Interviewer: The target is novel plant SNARE 13 isoform X4 from Pentapetalae, possibly just one domain: MATSLQMSPQVEQILGEIRDNFRFLANGFQRLDKIKDSNRQSKQLEELKDKMVECKRLIKEFDREIKDEEGKNPPEVNKQLNDEKQSMIECAGSKARQGAAR

The starting binder is a nanobody, numbered sequentially: DVQLVESGGGLVQPGGSLRLSCAYSGSISRLDAMDWYRQAPGKERELVAGIYRRVSTGADSTNYADSVKGRFTISRDSAKNTVYLQMNSLKPEDTAVYYCNADFFTSDGDYKYWGQGTQVTVSS

A model of the two together, with the target as the first chain:
Amino acid sequence: MATSLQMSPQVEQILGEIRDNFRFLANGFQRLDKIKDSNRQSKQLEELKDKMVECKRLIKEFDREIKDEEGKNPPEVNKQLNDEKQSMIECAGSKARQGAAR
Amino acid sequence: DVQLVESGGGLVQPGGSLRLSCAYSGSISRLDAMDWYRQAPGKERELVAGIYRRVSTGADSTNYADSVKGRFTISRDSAKNTVYLQMNSLKPEDTAVYYCNADFFTSDGDYKYWGQGTQVTVSS
Repeated sequence: MATSLQMSPQVEQILGEIRDNFRFLANGFQRLDKIKDSNRQSKQLEELKDKMVECKRLIKEFDREIKDEEGKNPPEVNKQLNDEKQSMIECAGSKARQGAAR
Repeated sequence: DVQLVESGGGLVQPGGSLRLSCAYSGSISRLDAMDWYRQAPGKERELVAGIYRRVSTGADSTNYADSVKGRFTISRDSAKNTVYLQMNSLKPEDTAVYYCNADFFTSDGDYKYWGQGTQVTVSS
């Protein structure tokens, strides 16, 4: 019996982009405190802030795509997709607080 | 400050059409996403349609509640800072106050703005 976690190609692509963004942010914040030059540090911080905004936009995109597909999915799949959405919202909030603390 | 102003509501017969407009102004230079919601008396506010710019392509994408698919069309005119909801084949159950809502995402915080609403009444 196959376990059915079903994602459309569109939803799967958006999720991958969100995960790539989170990886970029996690790595970027880790390295940020190691940059001694204030101009380079500020430039890196601005890039991280831009990526954070992009990540928030991707999460909105994910939310609307799963809503558009809701009638086509079993209830269990919709619940899993919404749980993933909420997890990503919480993670983005944590990253935003990391950026604001700097 | 961001201001959203809905217009275009009114009284229309079943089967008729209306076009709602949501004009936006203020300090926001780019609209990330715009949604239309509606609320009928005694009911919860529900999402009707949304338009958002895809990150990967920069092209607009749209979504619709099942109850309005094929009848309603959301669109954007960036030159006029306006989002439209074209409502065709209107039914009595479409009677509601229609609200536009905008999301604006920043590194410092997220902002959600609401208009004051425009009444749509579908009745003989």

What is the site like?

Designer: It is helical and highly charged. The binder's CDR1 and CDR3 meet target Lys56, Arg57 and Lys60, while CDR2 lies along Glu54, Leu58, Glu61 and Arg64. All structures and outcomes here are computed, with no experiment behind them. Each variant is compared with its parent, the best design so far.

Interviewer: Does Asp110Glu, in CDR3, strengthen binding?

Designer: No, predicted binding gets far weaker. Binder Asp110 rests against target Lys56 and forms a salt bridge with it. Glutamate keeps the charge, yet yields no reliable complex, suggesting that its extra length fits poorly.

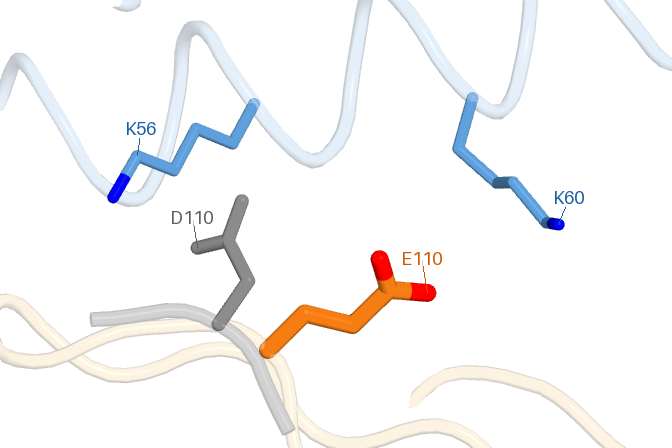
Asp110Glu near target Lys56 and Lys60, with the old side chain gray, the new one orange and target residues blue. Here and below, any dashes link polar atoms that lie close in one sampled model; the text counts only contacts that most of the models share.

Interviewer: Any binding penalty from Asp110Gln?

Designer: Yes, a large predicted one. Glutamine cannot form the salt bridge to target Lys56, and the binder's placement becomes uncertain. Both length and charge may matter here.

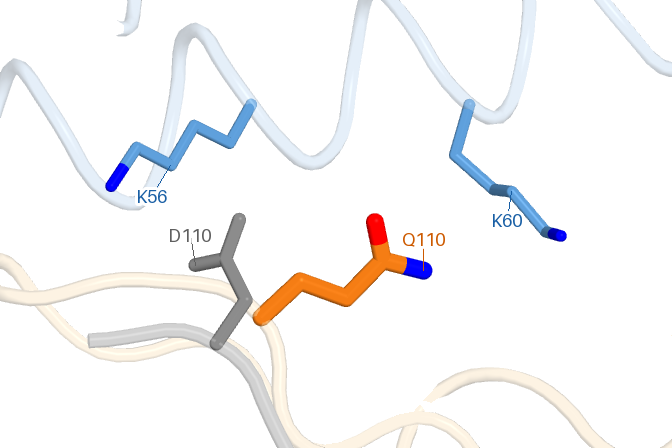
Asp110Gln beside target Lys56 and Lys60.

Interviewer: How does Ser56Asp, in CDR2, stack up against the parent?

Designer: Far behind it in the prediction. Binder Ser56 only grazes target Gln13 and Glu17. Aspartate gives no dependable binding mode, perhaps because Glu17 repels it.

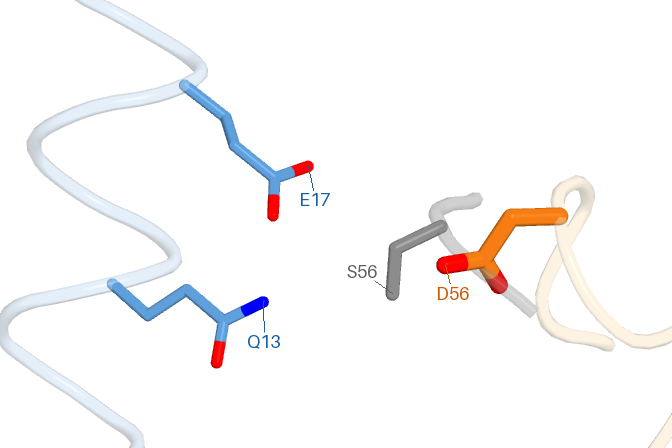
Ser56Asp laid onto the parent's pose, near target Gln13 and Glu17.

Interviewer: Does Ser56Asn strengthen binding?

Designer: No, predicted binding stays about the same. Asparagine adds a hydrogen bond to target Glu17 without benefit. Since it resembles aspartate but is neutral, charge looks like aspartate's problem.

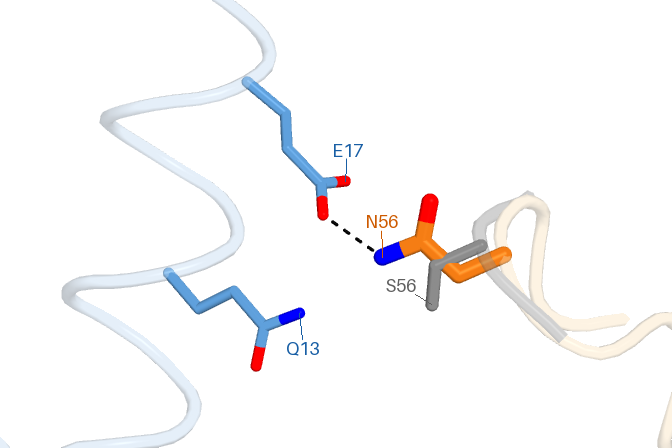
Ser56Asn beside target Gln13 and Glu17.

Interviewer: Any penalty from Val55Lys, also in CDR2?

Designer: Yes, a heavy one is predicted. Binder Val55 nestles against target Glu54, Arg57 and Leu58, with a backbone hydrogen bond to Glu61. Lysine leaves the pose unresolved; a long, charged chain probably suits this spot less than a compact, nonpolar one.

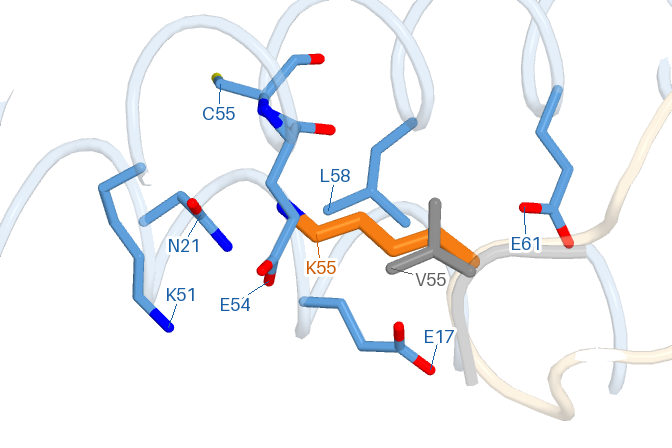
Val55Lys laid onto the parent's pose, among target residues including Glu54, Leu58 and Glu61.

Interviewer: How does Ser56Lys compare with the parent?

Designer: It is predicted to be ahead, and becomes the new parent. Like serine, lysine only brushes target Glu17, so direct contacts don't explain the gain. Longer-range attraction to that acid is plausible.

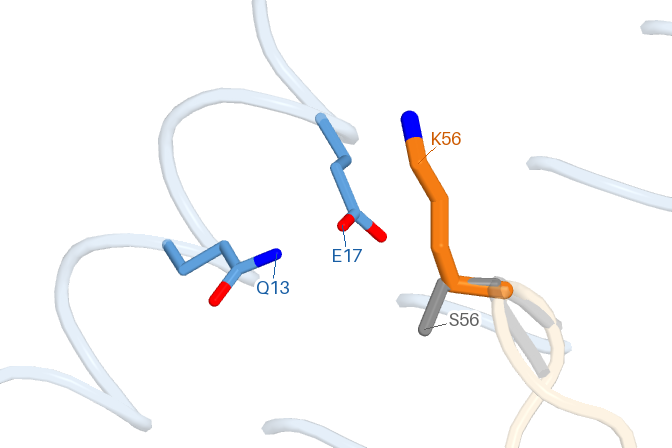
Ser56Lys beside target Gln13 and Glu17.

Interviewer: Does Thr106Asp, in CDR3, strengthen binding?

Designer: No, modelled binding gets weaker. Binder Thr106 has a backbone hydrogen bond to target Lys56, whereas aspartate merely skims Val53 and Lys56. Binder Asp35 also loses its salt bridge to target Lys60, and framework contacts with target Arg64 and Asp68 go, suggesting a wider shift.

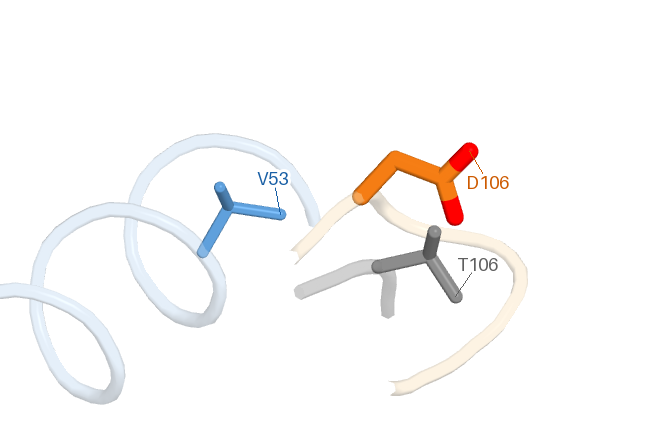
Thr106Asp beside target Val53.

Interviewer: Any penalty from Ser107Asp, next door?

Designer: Yes, the prediction shows a penalty. Both residues lie against target Lys49, and aspartate gains no salt bridge there. Binder Lys56 now pairs with target Glu54 but nears the like-charged Lys51, while binder Arg54 stops leaning on target Glu61. No single change clearly explains the loss.

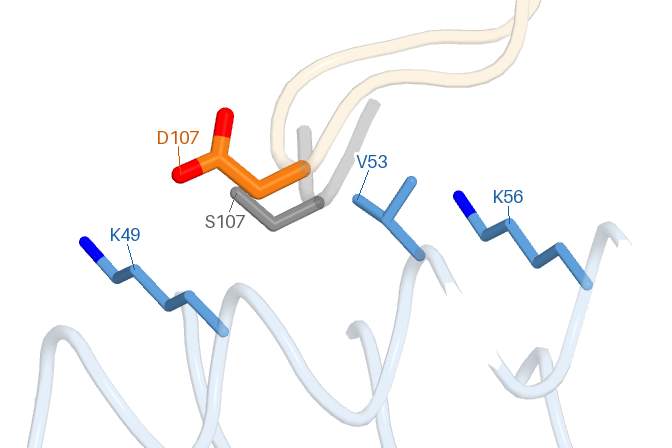
Ser107Asp near target Lys49, Val53 and Lys56.

Interviewer: Where does Arg54Tyr, in CDR2, stand against the parent?

Designer: Far behind on predicted binding. In the parent, binder Arg54 lies against target Glu61 and makes a salt bridge to it. Tyrosine gives no trustworthy complex, possibly because that charge pair is gone.

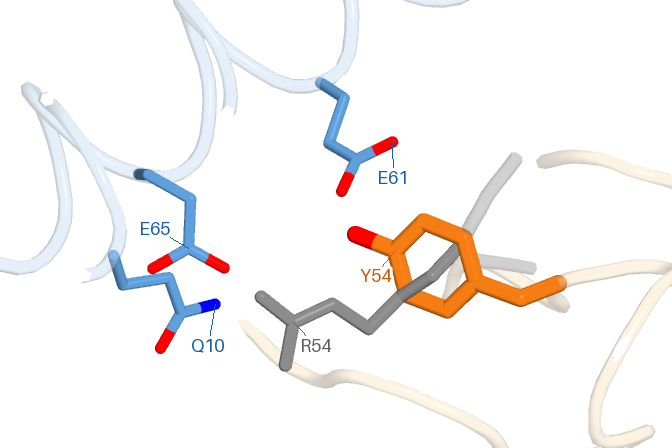
Arg54Tyr laid onto the parent's pose, near target Gln10, Glu61 and Glu65.

Interviewer: Does Lys56Tyr in the binder strengthen binding?

Designer: No, computed binding is about unchanged, so lysine stays. Tyrosine replaces a glancing contact with packing against target Glu17, Glu54 and Leu58, plus a hydrogen bond to Glu54. Those contacts may simply make up for the lost charge.

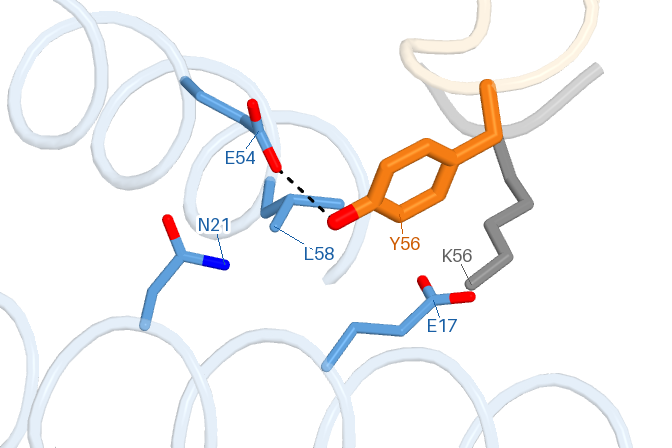
Binder Lys56Tyr among target Glu17, Asn21, Glu54 and Leu58.

Interviewer: Any penalty from Tyr52Phe, in CDR2?

Designer: None predicted, and no bonus either. The hydrogen bond to target Glu65 goes, as do framework contacts with Arg64 and Asp68, but the ring still meets Glu61 and Arg64 and adds Lys60. The hydroxyl seems dispensable. Tyrosine is kept.

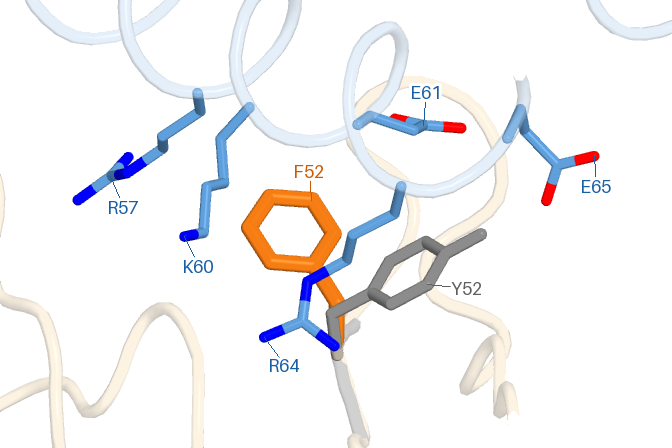
Tyr52Phe near target Lys60, Glu61, Arg64 and Glu65.

Interviewer: How does Ala33Glu, in CDR1, stack up?

Designer: Ahead in the prediction, so it is carried forward. Binder Ala33 just sits against target Lys60; glutamate keeps that contact and forms salt bridges with Lys60 and Arg64, which probably helps. Binder Arg53 and Lys56 gain hydrogen bonds to target Arg57 and Asn21 respectively, though binder Tyr52, Arg54 and Asn63 lose contacts.

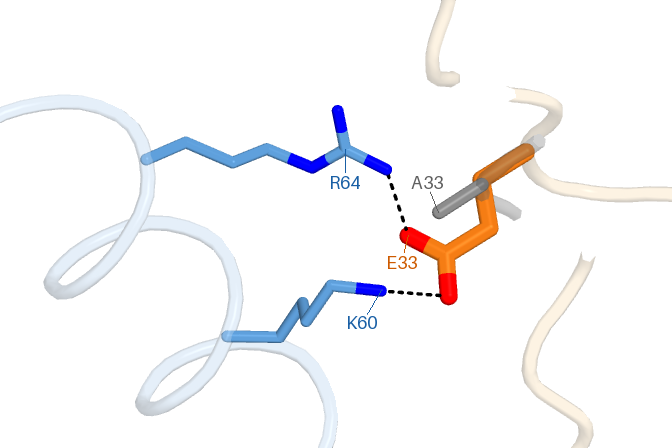
Ala33Glu beside target Lys60 and Arg64.

Interviewer: Does Tyr52Glu strengthen binding?

Designer: No, it is expected to be much weaker. The ring that covered target Glu61 and Arg64 is gone, and no convincing pose emerges. Since phenylalanine was tolerated, the likely causes are lost ring packing or repulsion from target Glu61 and Glu65.

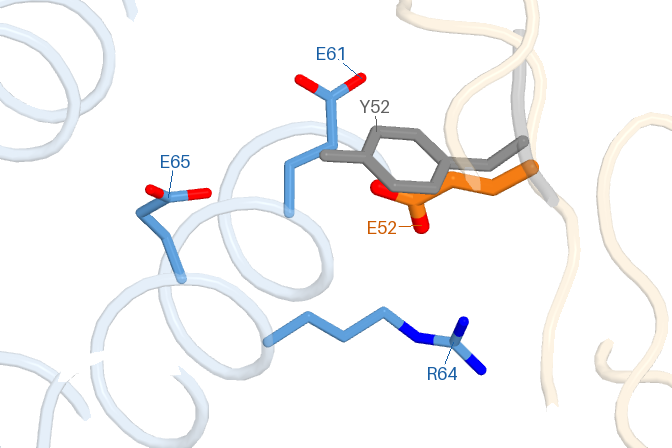
Tyr52Glu near target Glu61, Arg64 and Glu65.

Interviewer: Any penalty from Phe105Val, in CDR3?

Designer: Yes, a predicted penalty. Binder Phe105 spans target Lys56, Arg57 and Lys60. The smaller valine picks up Val53 but loses Lys60, which may be the cost. Binder Asp110 also stops packing against target Lys56, and binder Lys56 loses its hydrogen bond to target Asn21.

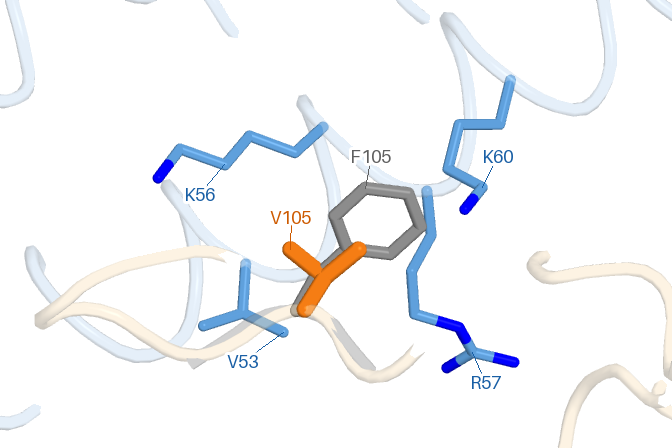
Phe105Val near target Val53, Lys56, Arg57 and Lys60.

Interviewer: How does Glu33Trp measure up to the parent?

Designer: It is ahead on modelled binding and becomes the parent. Glutamate's salt bridges give way to a broad ring lying across target Lys60, Glu61 and Arg64, whose carbon stems offer nonpolar surface. Binder Leu47 gains contact with target Arg64, binder Arg54 pairs with target Glu17, and binder Tyr52 trades target Arg64 for a hydrogen bond to Glu65. Coverage here may matter more than charge.

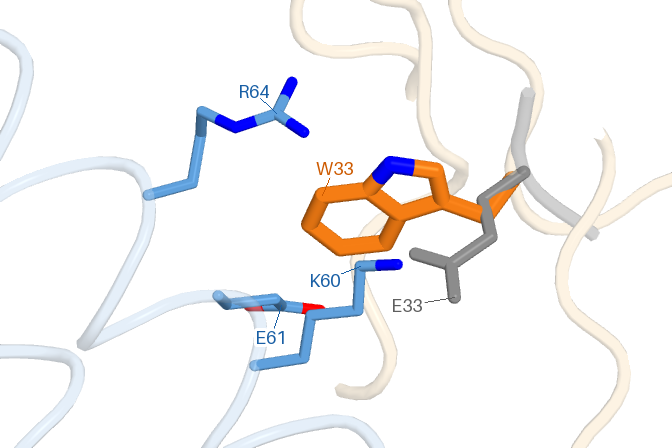
Glu33Trp beside target Lys60, Glu61 and Arg64.

Interviewer: Does Phe105Val strengthen binding in this parent?

Designer: No, predicted binding stays about level, and phenylalanine is retained. This time valine keeps contact with target Lys56, Arg57 and Lys60, although binder Asp110 again loses its packing. Holding on to Lys60, perhaps helped by binder Trp33, could explain the difference.

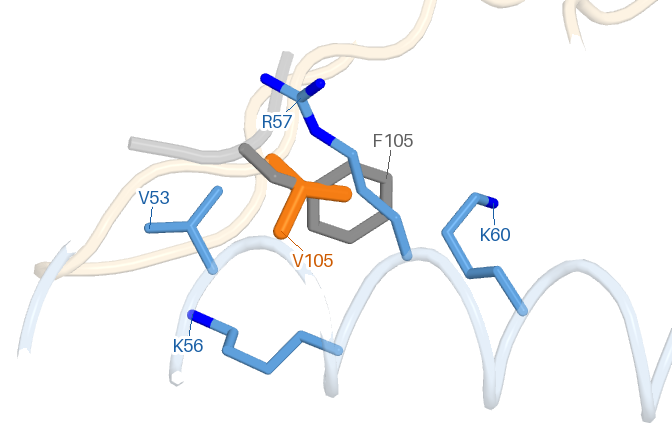
Phe105Val in the Trp33 parent, near target Val53, Lys56, Arg57 and Lys60.

Interviewer: Which design is best overall?

Designer: The one carrying Ala33Trp + Ser56Lys, with a confidently modelled interface and far better predicted binding than the start: DVQLVESGGGLVQPGGSLRLSCAYSGSISRLDWMDWYRQAPGKERELVAGIYRRVKTGADSTNYADSVKGRFTISRDSAKNTVYLQMNSLKPEDTAVYYCNADFFTSDGDYKYWGQGTQVTVSS

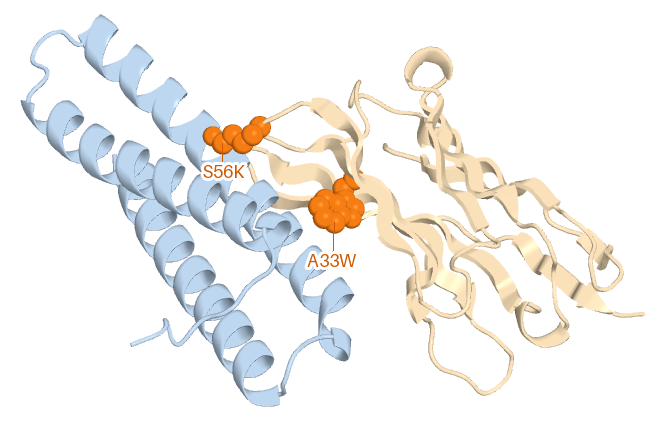
The final complex, with the target pale blue, the binder pale orange and side chains that differ from the start as orange spheres.

Interviewer: What does this target want from a binder?

Designer: The predictions favor packing along its charged side chains, supported by well-placed salt bridges. Over target Lys60, Glu61 and Arg64, they favor tryptophan at binder position 33, with an aromatic ring at 52. They also favor compact binder Val55 against target Leu58, binder Arg54 paired with target Glu61, and short, acidic binder Asp110 at target Lys56. Binder position 56 does best with lysine or tyrosine near target Glu17. Phenylalanine is the safer choice at binder 105, with valine matching it only in the Trp33 design.

On the binder, they argue against glutamate at 52, tyrosine at 54, lysine at 55, aspartate at 56, 106 or 107, and glutamate or glutamine at 110. A lysine nearby on the target is not reason enough to add an acid.